# Fitting a minibinder to a bacterial DNA repair enzyme

An asparagine sits on a helix of bacterial methylated-DNA--[protein]-cysteine S-methyltransferase, one turn from an arginine. Its amide can both donate and accept hydrogen bonds, with side chains or backbone alike. This enzyme was the target for a 73-residue minibinder. All structures and binding outcomes here came from computation, and none was measured.

Target sequence: MANQISPEFISKETFFKTYPTLYYGTDGGWLAVVTPDEKVCALASRTFPDSHNLLKRYKKHTLIEKKISLPEKLACLLVGTPLQHQVWMALLEIPQGETWSYQQLANYVQRPKAVRAVANAVGANPISPLIPCHRVIRNNGRIGGYYWGSEAKLRLLQEEGVDISTLKTFL

Starting binder: MTLTETVEKLYDKKGGDFTEKQLAKYLEKNGFSKKEAKKYAKLYDKVMDNNPDDIGDTDELMEKFEKYVKKHA

Folding the sequences together gives this model.
């Protein structure tokens, strides 16, 4: 079962030129998008609501369904800007059972005045939940947004030992 | 290019890392008047502030932005 990543970074422009065709499929509880040379560029838990929405990010590519097999350590090709790459690597530093605020994360990546840009990068995370963007919440104890919905975020935090009784939904 | 295509192009380039002023300047460079660019940059900010659960879903945010602009244009 996949539980670790080995990241490589690429810009969106270079990615599209290099990989006009991508493959997708399921393996166990995962839905993944992979390159022809078998790098994982997107991952979602099949337990997430509407997990197939992962594929709409690649609608400009030719997408081909195939049988995939995911190793324990995933070679990942992470498509994004330098800030996005910094934020995604910083997310990996948040221990299981802990949460950071968006402001703490912005401070950590040395962009304390760019909290909205950092939050955008958190939401753009292509590898859920192995890059643990669900561990970032608002300063005021409100849970904050999650691409896969607040219910999935609360479930992940609870499973990791976070006391969710003190967290408030966006509403 | 349409308004939403122009904004999406900047978003792809910057990953959402731009200010209202930077978006307005980018719109001016891409065929929008100064008055239009200021208006649309403010509307973009409102859409982002009002839709935190859609952060990271570019297609959904652009769709909501387009609908919001249409309502206020």
């Amino acid at each position: 079962m996949a539980n670790q990543i080995s990241p490589e970074f690429i810009s969106k422009e270079t990615f599209f030129k290099t990989y006009p065709t991508l493959y997708y499929g399921t393996d166990g509880g995962w839905l993944a998008v992979v390159t022809p040379d078998e790098k994982v560029c997107a991952l979602a838990s099949r337990t997430f609501p509407d997990s197939h929405n992962l594929l709409k990010r690649y609608k400009k590519h030719t997408l081909i369904e195939k049988k995939i097999s995911l190793p324990e350590k995933l070679a990942c090709l992470l498509v994004g800007t330098p800030l996005q790459h910094q934020v995604w690597m910083a997310l990996l530093e948040i221990p299981q059972g802990e949460t950071w605020s968006y402001q703490q994360l912005a401070n950590y990546v040395q962009r304390p005045k760019a909290v909205r840009a950092v939050a955008n990068a958190v939401g753009a995370n292509p590898i859920s939940p192995l890059i643990p963007c669900h561990r970032v919440i608002r300063n005021n104890g409100r849970i904050g947004g999650y691409y896969w919905g607040s219910e999935a975020k609360l479930r992940l935090l609870q499973e990791e030992g976070v006391d969710i009784s003190t967290l408030k939904t966006f509403l | 290019m349409t308004l939403t295509e122009t904004v999406e192009k900047l978003y792809d380039k910057k990953g959402g890392d731009f200010t209202e002023k930077q978006l307005a300047k980018y719109l001016e460079k891409n065929g929008f008047s100064k008055k239009e660019a200021k208006k649309y940059a403010k509307l973009y900010d409102k859409v982002m502030d009002n839709n935190p659960d859609d952060i990271g879903d570019t297609d959904e945010l652009m769709e909501k932005f387009e609908k919001y602009v249409k309502k206020h244009a």

Each step changed the best binder so far, called the reference, and was compared with it. Substitutions were carried forward only when predicted binding improved. Residues belong to the binder unless labelled as the target's.

## The binder's loops and helix 3

Step 1 combined D to A at position 17 with D to N at position 53, and predicted affinity was lower. Both substitutions removed a negative charge from a loop, and their effects could not be separated. Neither the start nor the variant could be placed reliably on the target, so there were no contacts to compare.

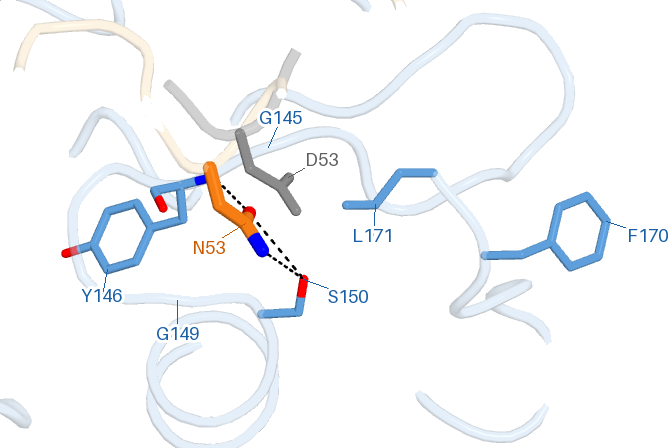
D to N at position 53 near target G145 and Y146, with the old side chain gray, the new one orange and target residues blue. Each close-up shows one of several predicted models, with close polar atoms joined by dashes; the text goes by what most predictions agree on, which may be fewer bonds.

Step 2, G to E at position 15, reduced predicted binding. Glycine allows backbone angles that other residues resist, so glutamate may have strained this loop, though the binder's placement remained uncertain.

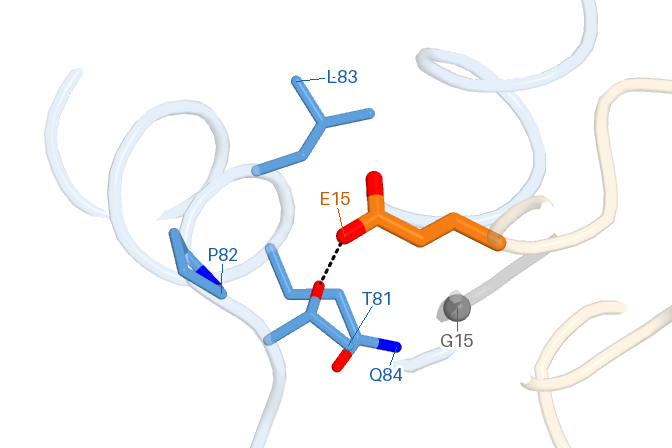
G to E at position 15, with target T81, P82, L83 and Q84.

With D to Q at position 53 in step 3, predicted binding was essentially unchanged. There was still no dependable binding mode, but a longer, neutral polar side chain seemed tolerable in this background.

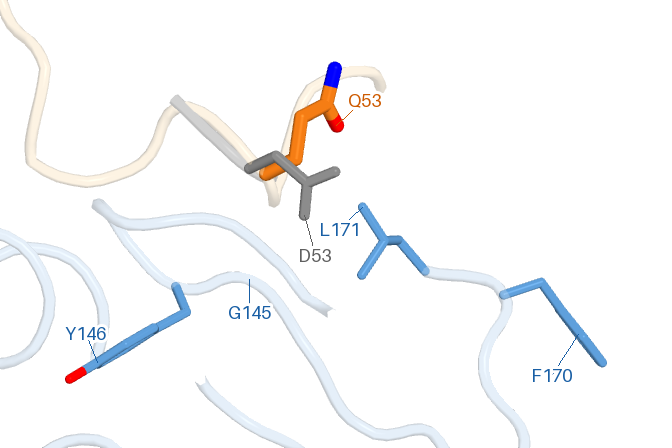
D to Q at position 53, with target G145, Y146, F170 and L171.

Step 4 made D to T at position 17, and predicted affinity was lower. Without a trustworthy complex, the loss of charge and threonine's branched shape were both possible causes.

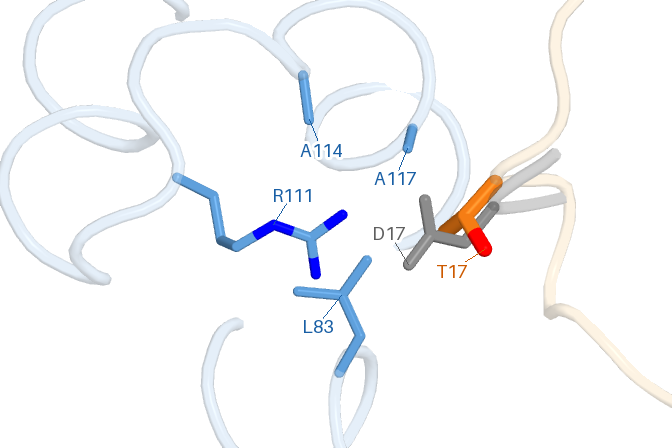
D to T at position 17, with target L83, R111, A114 and A117.

In step 5, D to N at position 45 left predicted binding about the same. This removed a charge from helix 3 while preserving the side chain's shape, and the docking stayed unresolved.

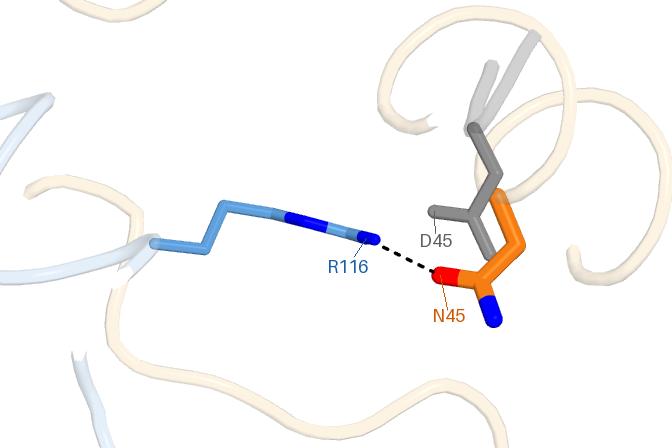
D to N at position 45, beside target R116.

Step 6, G to Q at position 15, gave lower predicted affinity, again with no clear placement. Glutamine is neutral, so charge alone was unlikely to explain the earlier result with glutamate.

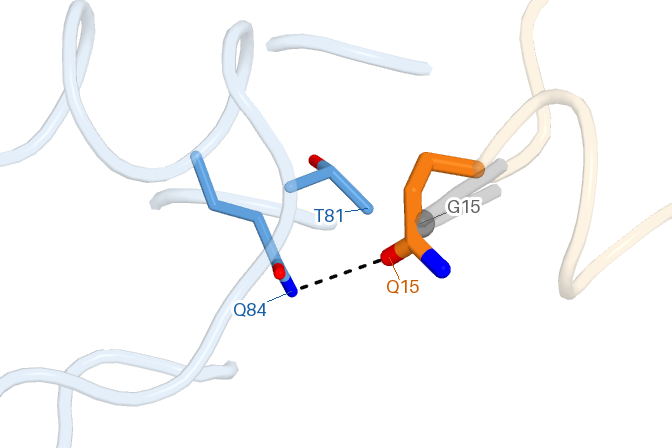
G to Q at position 15, with target T81 and Q84.

Step 7 changed I to G at position 55, and predicted binding improved. The binder now took a well-defined position, with loop residue G55 lightly brushing target N120, G123 and A124. Less bulk or more flexibility may have helped the loop settle in this particular sequence. The variant became the reference.

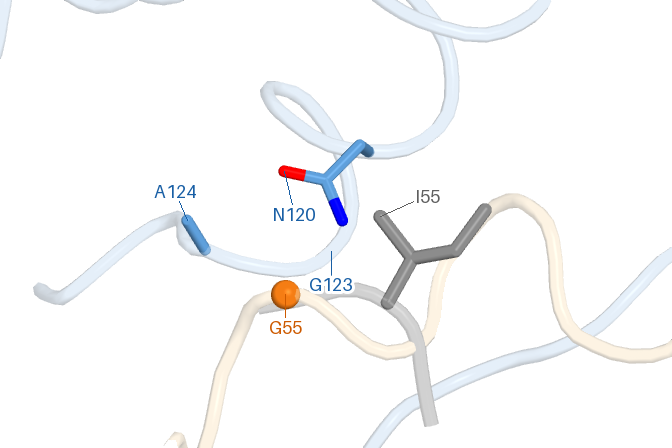
I to G at position 55 near target N120, G123 and A124, with the old binder overlaid on the new pose.

## Around the target's basic side chains and N120

In step 8, D to S at position 59 sharply reduced predicted binding. D59, on helix 4, had rested against target K59 and formed a salt bridge with it. Neutral serine cannot supply that pairing, which may be why the binder no longer docked reliably.

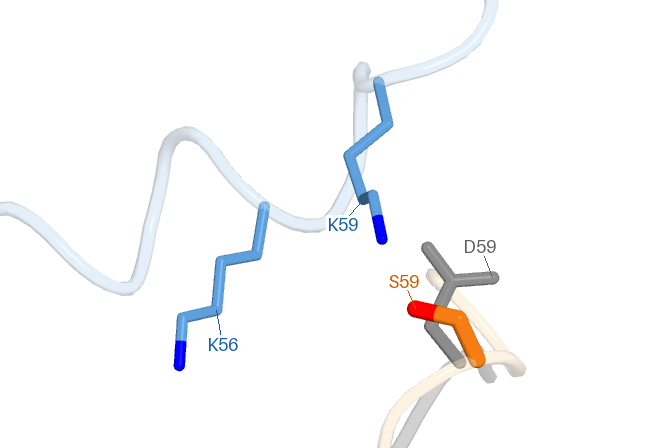
D to S at position 59, with target K56 and K59.

Step 9 tried G to L at position 15, and predicted affinity was far lower. G15 had grazed target T81, Q84 and N120, whereas the leucine variant had no settled placement. Acidic, polar and hydrophobic replacements had all fared worse, suggesting a need for glycine's small size or backbone freedom.

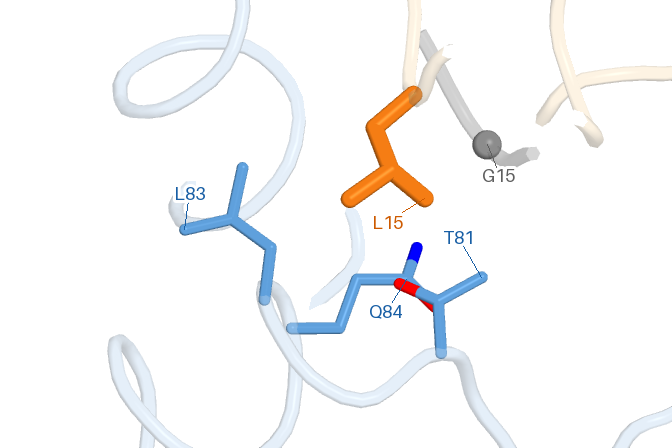
G to L at position 15, with target T81, L83 and Q84.

After G to N at position 56 in step 10, predicted binding was reduced. The backbone of loop residue G56 had hydrogen bonded to target R57 and to the backbone of target G123. Asparagine left the complex uncertain, perhaps by disturbing that close approach.

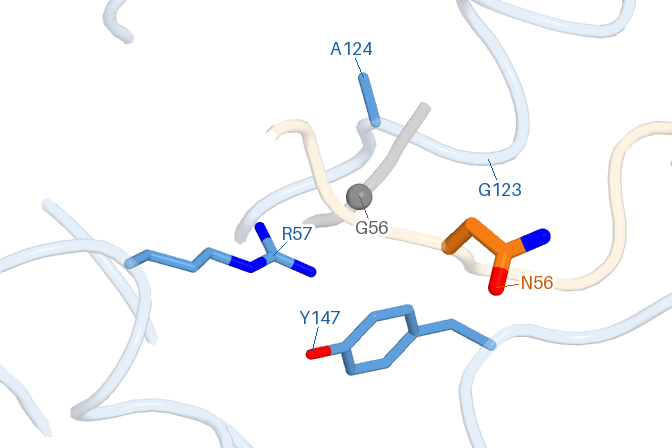
G to N at position 56, overlaid on the earlier pose, with target R57, G123, A124 and Y147.

Step 11, D to P at position 49, made predicted affinity much lower. D49 had formed a salt bridge with target R116, and the variant lost its defined binding mode. Proline both removes the charge and lacks the backbone NH used in a helix, so distortion of helix 3 may have contributed too.

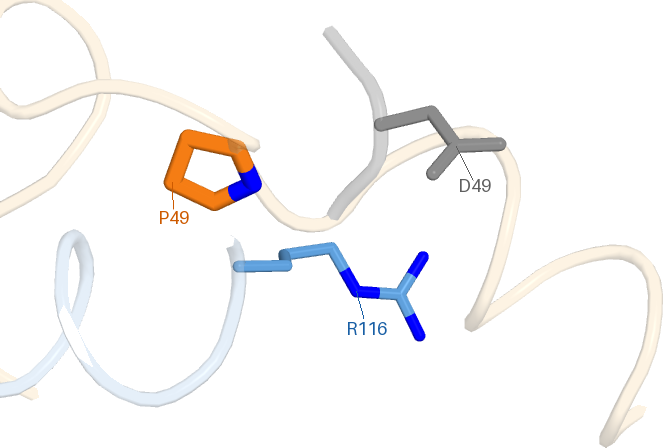
D to P at position 49, overlaid on the earlier pose, with target R116.

Step 12 substituted G to L at position 56, and predicted binding was reduced. Glycine's backbone bonds to target R57 and G123 again gave way to uncertain docking. Since asparagine and leucine differ so much in polarity, the likely problem was having a side chain there at all.

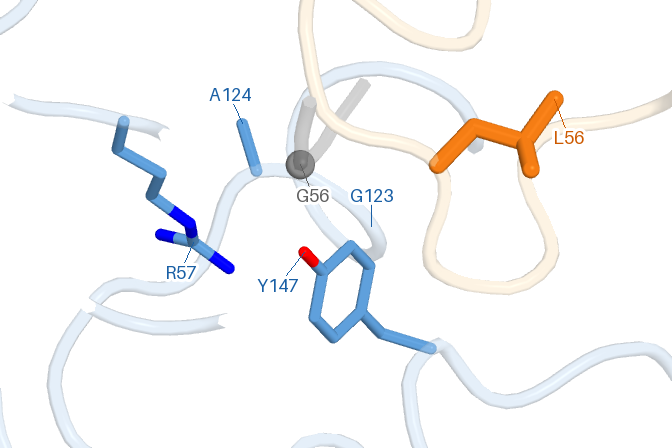
G to L at position 56, overlaid on the earlier pose, with target R57, G123, A124 and Y147.

In step 13, E to D at position 60 made no real difference to predicted binding. E60, on helix 4, had only skimmed target Y147, and the shorter aspartate made no lasting contact. That light touch apparently mattered little, and E60 stayed.

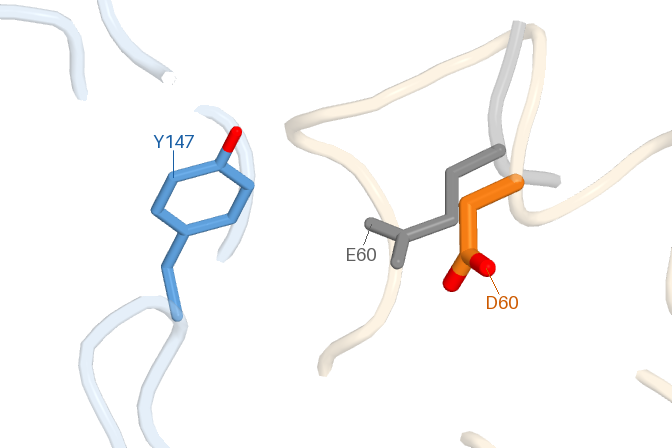
E to D at position 60, beside target Y147.

## The loop facing target G145

Step 14 reversed a charge with D to K at position 54, and predicted affinity was higher. D54 had lightly touched target N120, while K54 had no consistent partner, so its own contacts did not explain the gain.

Elsewhere, D57 gained a salt bridge with target R57, and D45 settled against target R116. D53 gained packing against target Y146 but lost hydrogen bonds to target Y102 and the target G145 backbone. A lysine among aspartates may have eased repulsion within the loop and let it rearrange. K54 joined G55 in the reference.

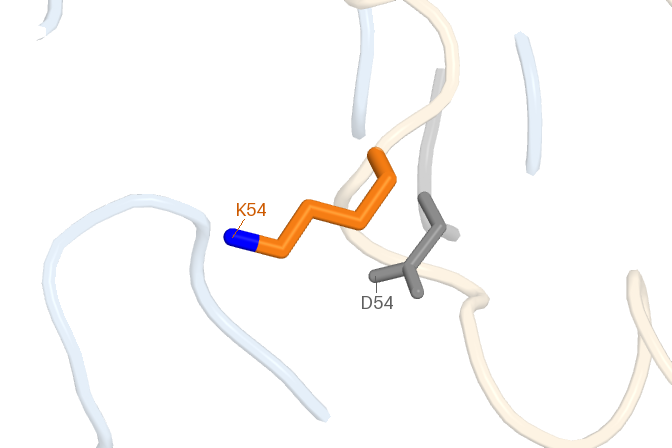
D to K at position 54, with no target residue near enough to draw.

Step 15, D to I at position 53, lowered predicted affinity. Aspartate had nestled against target G145, Y146 and Y147, but isoleucine only brushed the first two. The binder shifted: Y11 lost its hydrogen bond to target N120 as N51 gained one, and D12 lost its salt bridge with target K12. Given that glutamine had been tolerated earlier, position 53 may suit a polar side chain better than a branched hydrophobic one.

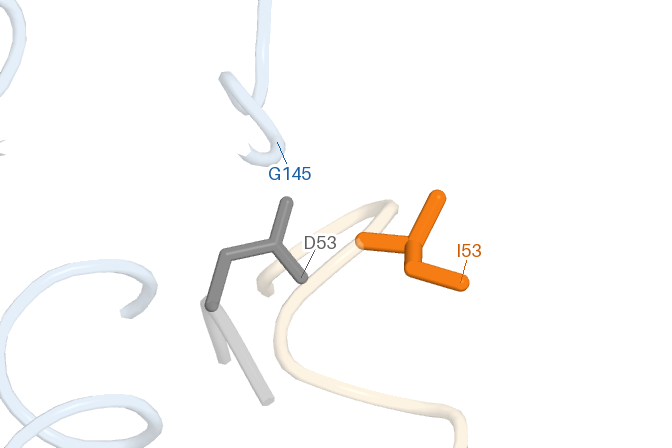
D to I at position 53 near target G145, with the old binder overlaid on the new pose.

## Helices 1 and 3 and their adjoining loops

Step 16 paired D to N at position 12 with G to I at position 55, and predicted binding improved. On helix 1, D12's salt bridge with target K12 gave way to a glancing contact between N12 and target T81. Position 55 stayed in light contact with target N120, exchanging target G123 and A124 for target Y147.

The binder also moved, bringing M48 against target N120 and P52 against target R116. E8 switched its salt bridge from target K60 to target K12, while D17 and D45 lost their packing against target L83 and R116, respectively. Both substitutions were kept, and neither could be credited alone. The return of isoleucine suggested that glycine's earlier advantage might have depended on the surrounding sequence.

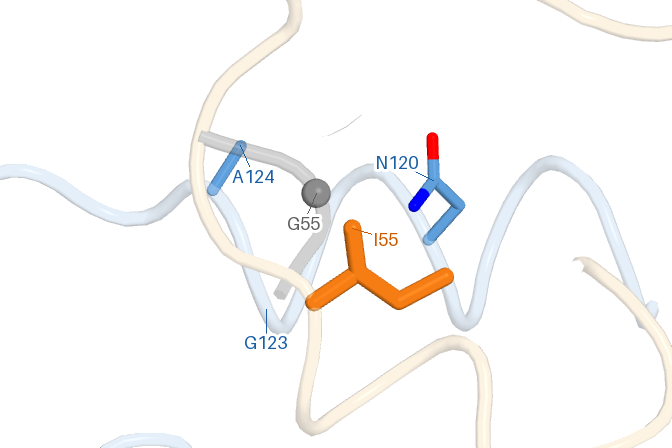
G to I at position 55, with target N120, G123 and A124.

With Y to I at position 44 in step 17, predicted affinity was higher. Y44, on helix 3, had just reached target R116, and I44 made no persistent target contact, so the benefit was probably indirect. The G16 backbone gained a hydrogen bond to target N120, N12 packed against target K12, and E8 returned to target K60. Meanwhile, D57 lost its packing against target R57, and D59 lost a salt bridge with target K12. I44 was carried forward.

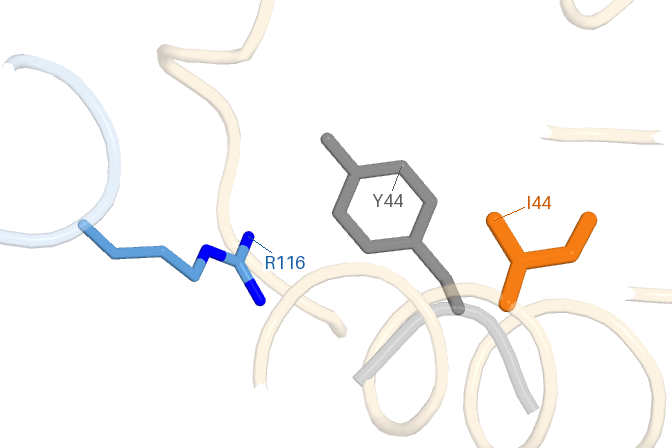
Y to I at position 44, beside target R116.

Step 18 repeated G to E at position 15 in this newer reference, and predicted binding was greatly reduced. Glycine had still been grazing target T81, Q84 and N120, and with glutamate the binder could not be placed reliably. The changes elsewhere had apparently not relaxed this loop's preference.

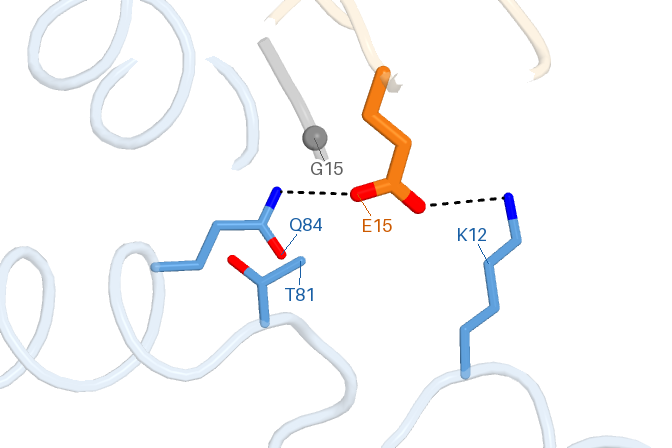
G to E at position 15, with target K12, T81 and Q84.

## The whole interface

The best design was the reference from step 17, with far higher predicted affinity than the start and a confidently modelled interface. Its net substitutions were D to N at position 12, Y to I at position 44 and D to K at position 54.

Final binder: MTLTETVEKLYNKKGGDFTEKQLAKYLEKNGFSKKEAKKYAKLIDKVMDNNPDKIGDTDELMEKFEKYVKKHA

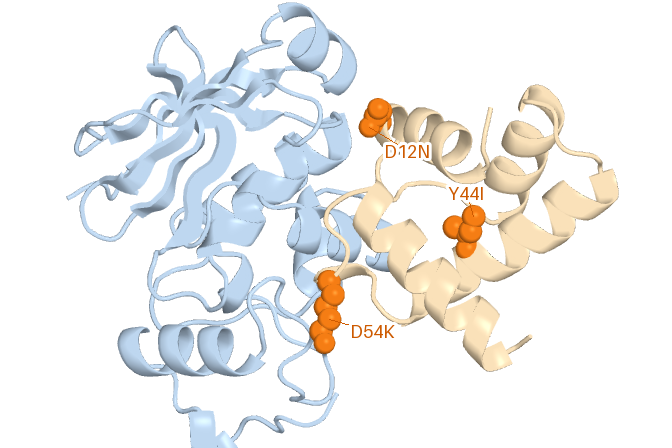
The final complex, with the target pale blue, the binder pale orange and side chains that differ from the start as orange spheres.

The predictions favored a binder that surrounded the target's asparagine, N120, with hydrogen bonds, here from Y11 and the backbones of G16, P52 and I55. Nonpolar M48 and P52 packed against both that asparagine and target R116. Around this center, acidic side chains met the target's basic ones: E8 paired with target K60, D17 with target R111, D45 and D49 with target R116, and D59 with target K59. D53 hydrogen bonded to target Y102 and the target G145 backbone, and E60 to target Y147.

Among the positions tested, the predictions favored glycine at 15 and 56, aspartate at 17, 49 and 59, and a polar residue at 53. They also preferred lysine at 54 and isoleucine at 44, probably for indirect reasons, while position 55 accepted glycine or isoleucine depending on context. They argued against adding side chains at 15 or 56, putting proline at 49, placing a branched hydrophobic residue at 53, or removing the charge at 17 or 59.